# Nanobody replacements against a helical face of Triparma dynein light chain

The binder covers a mostly helical surface of dynein light chain from Triparma, where leucine, alanine and valine side chains lie among charged and polar ones, with loop residues completing the site. The binder is a nanobody (VHH) of 116 residues.

Target sequence: MDDLQSSEELAFIPEQVEPLLYEAIDAVLQKESYDEDKVKGWVDQLCSLCLKSLADLQKPYKYVVTCQVMQRTGAGIHTAHSCFWNREDDNLAQVIWPSDKKGTPKDTNNSRLVCIITAVGFSL

Starting binder sequence: EVQLVESGGGLVQPGRSLTLSCAASGFTISNGFSGWYRQAPGKQRELVAAIVGDEPFYADSVKGRFTISRDNAKNSIYLQMNSLRPEDTALYYCAARDSGNPSKYWGQGTQVTVSS

Here is the predicted structure of the unmutated complex.
Amino acid sequence: MDDLQSSEELAFIPEQVEPLLYEAIDAVLQKESYDEDKVKGWVDQLCSLCLKSLADLQKPYKYVVTCQVMQRTGAGIHTAHSCFWNREDDNLAQVIWPSDKKGTPKDTNNSRLVCIITAVGFSL
Amino acid sequence: EVQLVESGGGLVQPGRSLTLSCAASGFTISNGFSGWYRQAPGKQRELVAAIVGDEPFYADSVKGRFTISRDNAKNSIYLQMNSLRPEDTALYYCAARDSGNPSKYWGQGTQVTVSS
Repeated sequence: MDDLQSSEELAFIPEQVEPLLYEAIDAVLQKESYDEDKVKGWVDQLCSLCLKSLADLQKPYKYVVTCQVMQRTGAGIHTAHSCFWNREDDNLAQVIWPSDKKGTPKDTNNSRLVCIITAVGFSL
Repeated sequence: EVQLVESGGGLVQPGRSLTLSCAASGFTISNGFSGWYRQAPGKQRELVAAIVGDEPFYADSVKGRFTISRDNAKNSIYLQMNSLRPEDTALYYCAARDSGNPSKYWGQGTQVTVSS
């Protein structure tokens, strides 16, 4: 029996969270193409799935998930992001799909989609 | 000794049905992501069906024909495959997470062949 939990077992670790976010993308957006009428449904499903997957980690965190789905039009996008929180134990993970990173879902359908999911964990 | 073991594959005629089962041992299947993937020769592995919590998701090619379910009491995941077509021929893998563990485990796969 393990008498102690390590701080790593209880911490929000972005590298452990990112695969959960990509799995949600694969489940909801696999073989989809941009469709303005479906975007709200996709965003709601993605947020819901990510929250359920994060809760299953059973870590002492309150989570907020945001999701953006955009049409990729070829007109480039320049963005910046910032986040502030009051505790050193709080953290976030963000994924952008499609990604060239190995092990991530691939856009085999030329979807013309971009999906950005951010998961923020507030330590309880 | 963590294992996922698929069963229920086989050779069937087009239009028939099969039920795939995936039983976990050495860990408890989480209420997070569980899924069935398939890989035909020379093709990339693709997600066929997933379930997260109570919400199922399906690839368009199988929607309306396949049904995924998870039975936590039996520590198992199922894929009901109806109206099978030759293009469903593939090696089918289940994947699931341990409750409270970020790692995903994979089965060895079960072959489904749909042929006249």

The helical part of the target site comprises Q16, L20, E23, D26, A27, V28, Q45, L49, K52, S53, D56 and L57, and the loops add K31, E32, Q58, K106 and T108. Numbering runs sequentially along each chain and follows no antibody scheme.

All structures and effects on binding here come from a structure prediction model, with nothing measured at the bench. A script chooses the replacements, and each mutant is built on and compared with the baseline, the best design so far.

## F57L

Applied to the starting binder, F57L in CDR2 is predicted to be highly beneficial for binding the target. With phenylalanine here, the model cannot place the nanobody reliably, so there are no earlier contacts to compare. With leucine, a defined complex appears, and binder L57 rests against target A27.

Leucine stays hydrophobic while being smaller and more flexible than phenylalanine. It may therefore fit against the helix where a rigid ring does not. F57L is carried forward as the baseline.

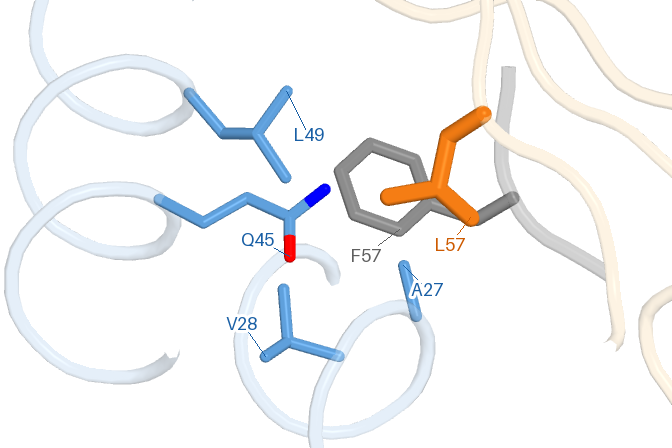
F57L beside target A27, V28, Q45 and L49, with the old side chain in gray, the new one in orange and target residues in blue. Only one of the repeated predictions is pictured each time, with dashes for its possible hydrogen bonds; a bond that most other predictions lack is treated as absent in the text.

## F33I

With F33I in CDR1, the predicted affinity of the binder for the target falls sharply. In the baseline, binder F33 lies against target E23, whereas the mutant has no dependable placement on the target.

Although glutamate is charged at its tip, its methylene groups offer a surface for a ring to cover. Isoleucine is hydrophobic but shorter and branched near the backbone, so shape probably matters here beyond hydrophobicity. The baseline keeps F33.

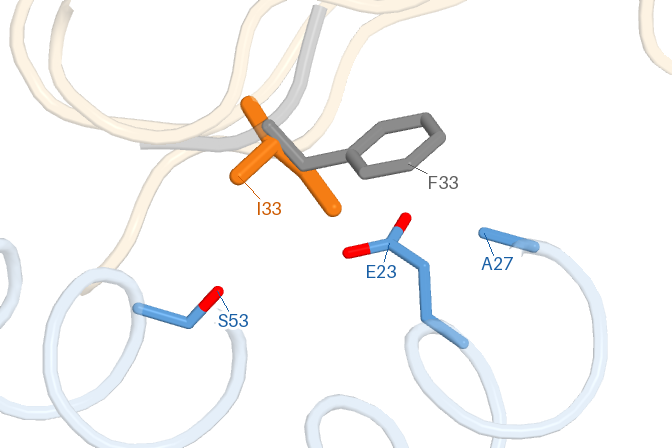
F33I laid onto the baseline pose, with target E23, A27 and S53.

## G100M

From what the model says, G100M in CDR3 likely diminishes binding a great deal. Binder G100 only grazes target D56 and L57, and with methionine the model no longer settles on a complex.

A light contact does not guarantee spare room. The long side chain may crowd the target, or the loop may need a backbone conformation that glycine adopts most easily. G100 stays.

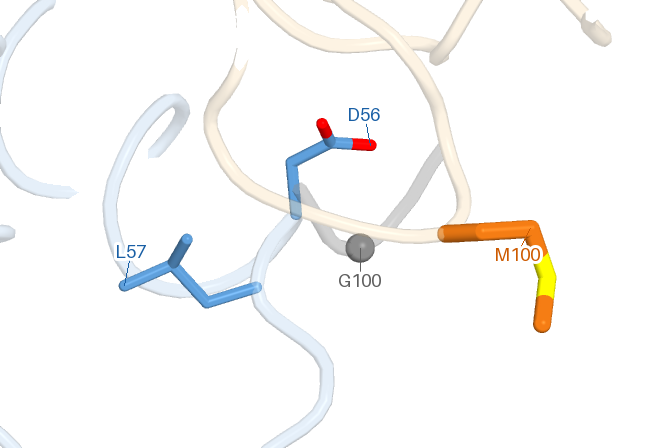
G100M overlaid on the baseline pose, near target D56 and L57.

## S30K

For S30K in CDR1, the predicted effect on binding is essentially nil. Binder S30 hydrogen bonds to target D56, while the lysine finds no lasting partner. The backbone hydrogen bond from binder N31 to D56 also disappears.

In exchange, binder S99 gains a hydrogen bond to target Q58, and binder G100 forms a backbone-to-backbone hydrogen bond with target D56. The gains in CDR3 plausibly offset the losses in CDR1. Placing a lysine near an aspartate does not by itself make a salt bridge, and the baseline retains S30.

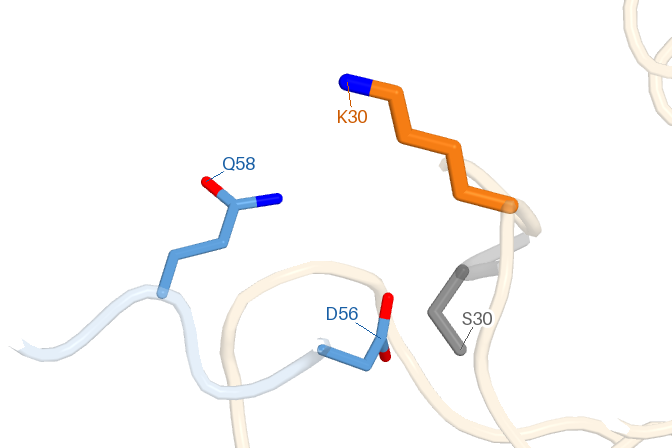
S30K with target D56 and Q58.

## G32K

Judged against the baseline, G32K in CDR1 confers greatly diminished predicted binding. Binder G32 hydrogen bonds through its backbone to target D56, and the lysine mutant cannot be positioned with confidence.

That bond brings the main chain close to the target, which is easy for a residue with no side chain. Lysine probably lacks room or distorts the loop, outweighing any attraction to the aspartate. The replacement is dropped.

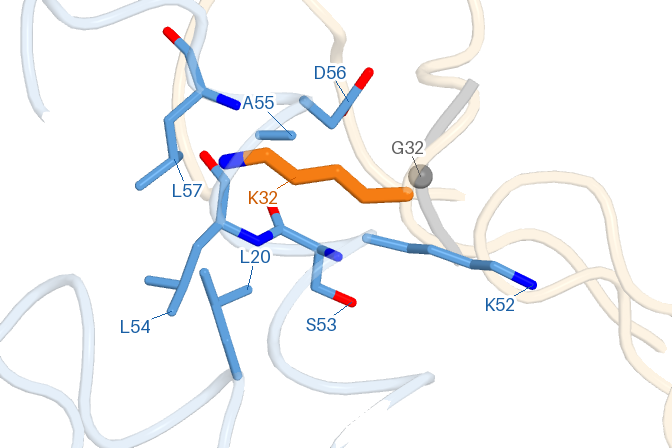
G32K laid onto the baseline pose, among target L20 and the stretch from K52 to L57.

## L57W

Applied to this binder, L57W in CDR2 is predicted to be severely detrimental to binding. The baseline has binder L57 against target A27, but tryptophan leaves the arrangement of the two proteins uncertain.

This echoes the starting phenylalanine. Neither aromatic residue supports a defined complex, which suggests that the space beside A27 suits a medium aliphatic side chain and cannot take a broad ring. Leucine remains.

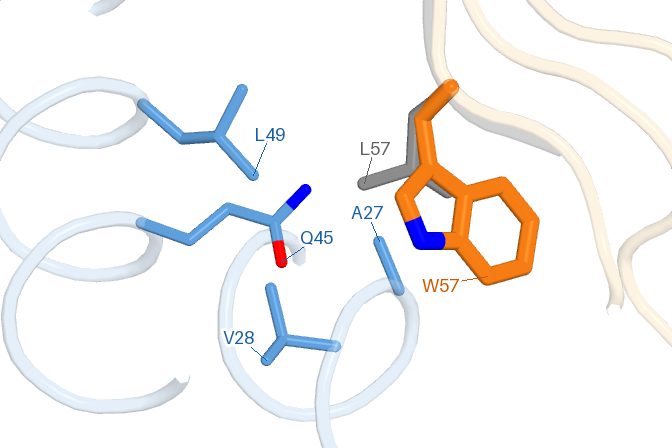
L57W overlaid on the baseline pose, with target A27, V28, Q45 and L49.

## S30T

With S30T, the computed affinity for the target falls. Threonine preserves the serine's hydrogen bond to target D56 and adds packing against that residue, but the backbone hydrogen bond from binder N31 to D56 is lost.

The extra methyl group may nudge CDR1 out of its preferred position. S30K loses the same N31 bond without a predicted penalty, but it gains hydrogen bonds in CDR3 that this mutant does not. The baseline keeps serine.

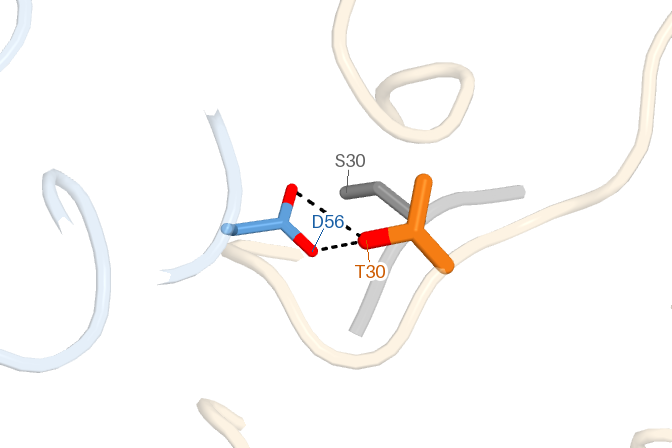
S30T next to target D56.

## F33V

According to the model, F33V likely weakens binding by a wide margin. The baseline's contact between binder F33 and target E23 gives way to a complex with no reliable geometry.

Valine branches near the backbone as isoleucine does and is smaller still. Together, the two mutants suggest that a compact hydrophobic group cannot supply the reach or flat face of the ring. F33 is retained.

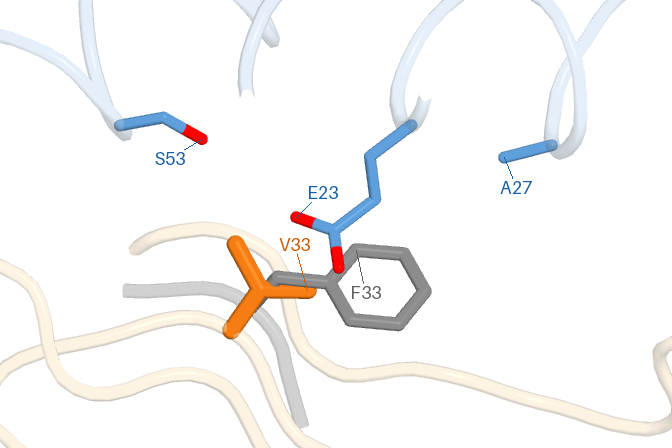
F33V laid onto the baseline pose, beside target E23, A27 and S53.

## N31R

For N31R in CDR1, the prediction against this target is unfavorable. Both asparagine and arginine make a backbone hydrogen bond to target D56, and the new positive charge forms no salt bridge with it.

Since the contacts are unchanged, they do not explain the decline. N31 stays in the baseline.

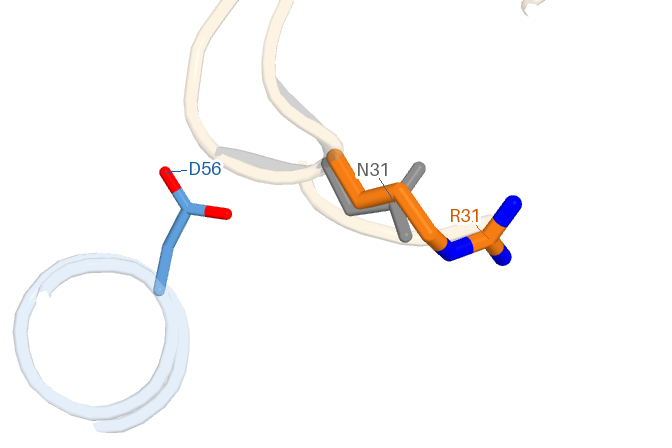
N31R next to target D56.

## F33N

Compared with the baseline, F33N is expected to confer much poorer binding. Where binder F33 covers target E23, asparagine yields no trustworthy placement of the nanobody.

The amide is planar and can hydrogen bond, but it is small and polar. It apparently cannot stand in for the broad nonpolar surface of phenylalanine. The baseline is unchanged.

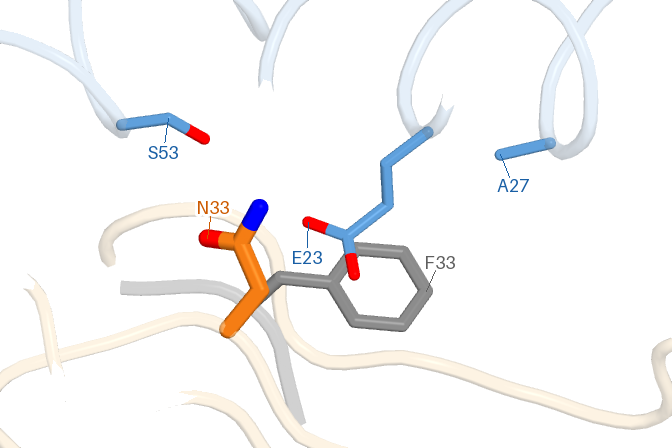
F33N overlaid on the baseline pose, with target E23, A27 and S53.

## V52I

Applied to this binder, V52I in CDR2 is predicted to be beneficial for binding the target. Binder V52 touches target L49 and K52, while isoleucine contacts only L49. Elsewhere, binder E55 gains a hydrogen bond to target Q45 and packing against L49, and binder framework residue L47 now meets target D26. Binder P102 loses its contact with target L57.

The added contacts all lie away from the replaced residue, so one extra carbon seems to help by reseating CDR2 and the adjacent framework. The baseline becomes V52I/F57L.

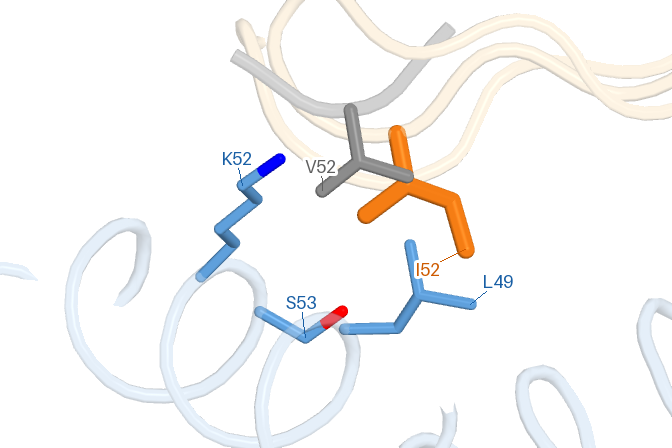
V52I with target L49, K52 and S53.

## R97Y

With R97Y in CDR3, the modelled affinity drops steeply. Binder R97 lies against target L20 and forms a salt bridge with target E23. The tyrosine mutant has no well-defined binding mode.

Arginine suits this spot because it combines a long, partly nonpolar stem with a positive tip. Tyrosine offers packing surface but no charge, so loss of the salt bridge is a likely contributor. R97 is kept.

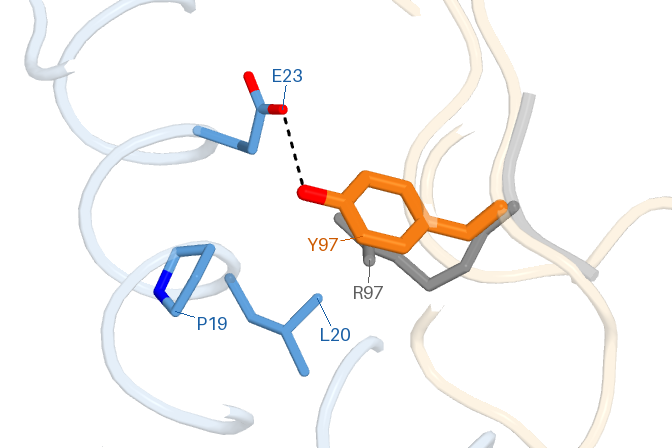
R97Y with target P19, L20 and E23.

## R97W

From what the model says, R97W likely diminishes binding severely. In place of the arginine's contacts with target L20 and E23, there is again no dependable complex.

A larger hydrophobic surface does not compensate. Both aromatic replacements remove the charge and add rigid bulk, so the two causes cannot be separated. The baseline retains arginine.

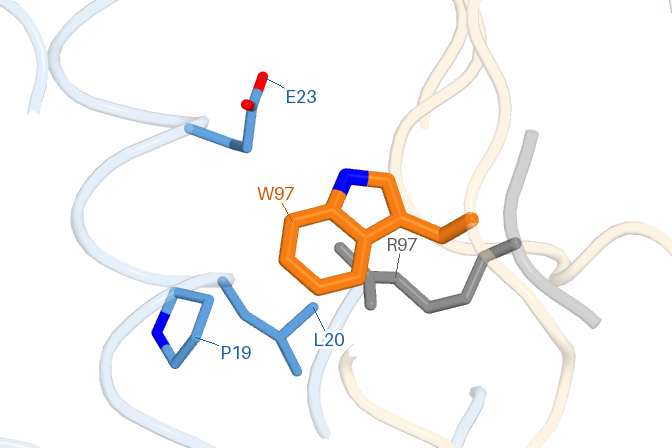
R97W with target P19, L20 and E23.

## F33R

For F33R, the computed effect on binding is strongly unfavorable. Binder F33 sits against target E23, so a positive residue might seem a natural match, yet the mutant fails to dock convincingly.

E23 already pairs with binder R97 in the baseline. Another arginine may crowd like charges together while giving up the packing of the ring. F33 stays.

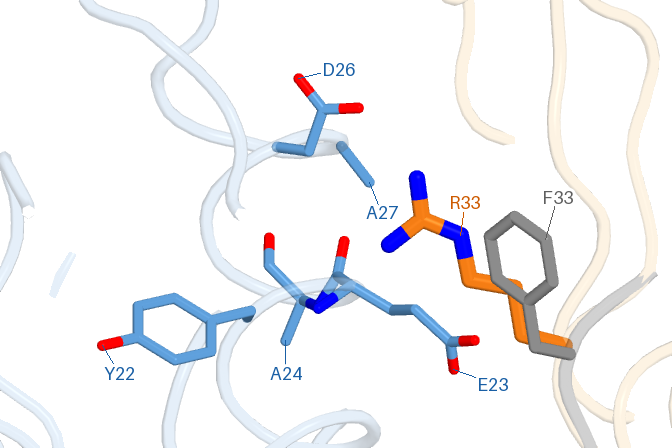
F33R laid onto the baseline pose, among target Y22, E23, A24, D26 and A27.

## F33K

Judged against the baseline, F33K confers far weaker predicted binding. With the ring removed from target E23, the model again finds no convincing arrangement.

Aliphatic, polar and positive replacements all fare very poorly at binder position 33. The simplest shared explanation is that the site depends on the size and shape of phenylalanine. The replacement is not carried forward.

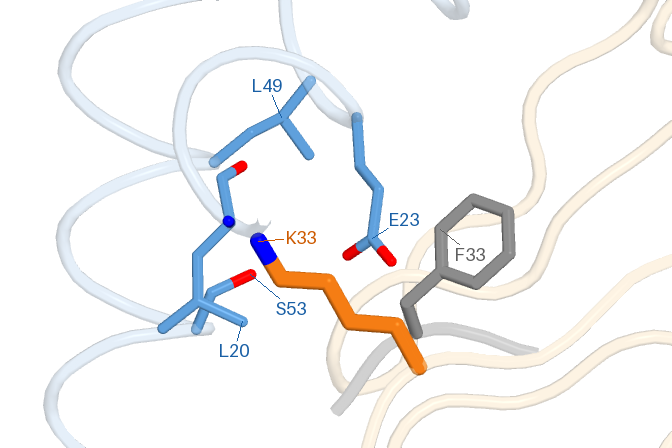
F33K overlaid on the baseline pose, with target L20, E23, L49 and S53.

## A59Q

Applied to this binder, A59Q in CDR2 is predicted to benefit binding. Binder A59 makes only glancing contact with target Q30, whereas glutamine lies against target K31. Elsewhere in CDR2, binder D54 gains a salt bridge with target K52.

The longer side chain appears to span a gap to the target loop, and its polar end suits such charged surroundings. Either the direct contact or the new salt bridge may account for the gain. A59Q joins the baseline.

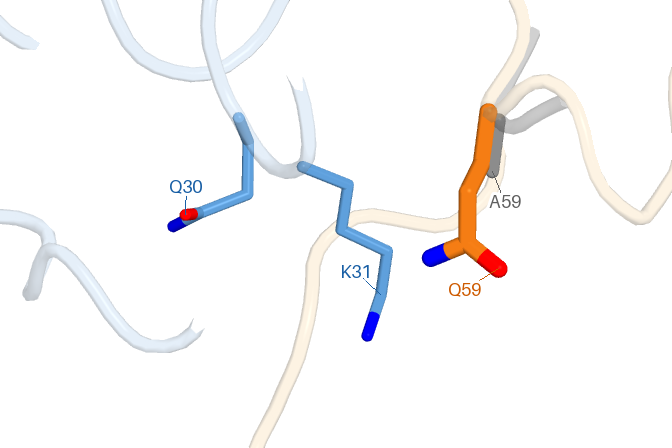
A59Q with target Q30 and K31.

## V52I/F57L/A59Q

The best design overall is V52I/F57L/A59Q, with every retained replacement in CDR2. It is predicted to bind far better than the starting nanobody, although confidence in its modelled interface is only moderate.

Final binder sequence: EVQLVESGGGLVQPGRSLTLSCAASGFTISNGFSGWYRQAPGKQRELVAAIIGDEPLYQDSVKGRFTISRDNAKNSIYLQMNSLRPEDTALYYCAARDSGNPSKYWGQGTQVTVSS

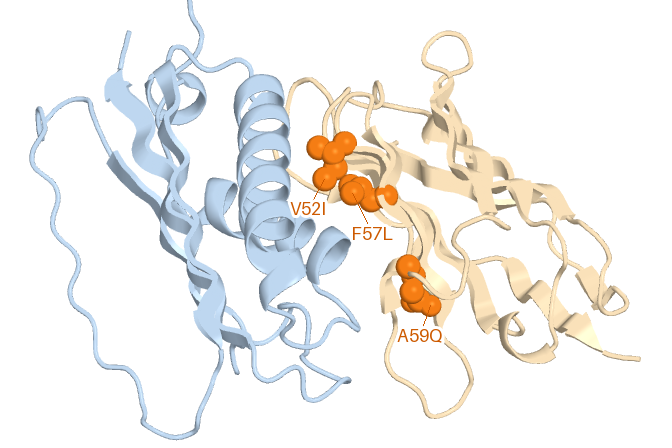
The whole V52I/F57L/A59Q complex, with the target in pale blue, the binder in pale orange and the side chains that differ from the start as orange spheres.

## What the predictions favor on this surface

Over target A27 and L49, the predictions favor medium aliphatic side chains: leucine at binder position 57 touches both, and isoleucine at 52 meets L49. Polar contacts surround this patch. Binder D54 and E55 pair with target K52, E55 hydrogen bonds to target Q45, and glutamine at binder position 59 reaches target K31.

At target E23, the predictions favor phenylalanine at binder position 33 for packing and arginine at 97 for a salt bridge, with the arginine also covering target L20. At target D56, they favor keeping binder S30, N31 and G32, which supply hydrogen bonds, along with glycine at 100.

Other contacts in the final model are untested by replacement. Binder K104 forms a salt bridge with target E23, binder P102 touches target Q16, binder L47 lies against target D26 and A27, and binder E46 pairs with target K31. Binder D60 sits near the like charge of target E32, a possible liability.

The predictions argue most strongly against phenylalanine or tryptophan at binder position 57, aromatic residues at 97, nonaromatic residues at 33, and long side chains in place of G32 or G100. Threonine at 30 and arginine at 31 carry smaller but clear predicted penalties. None of the positive charges added near target E23 or D56 improves predicted binding, so on this surface the model appears to favor a close fit over an extra opposite charge.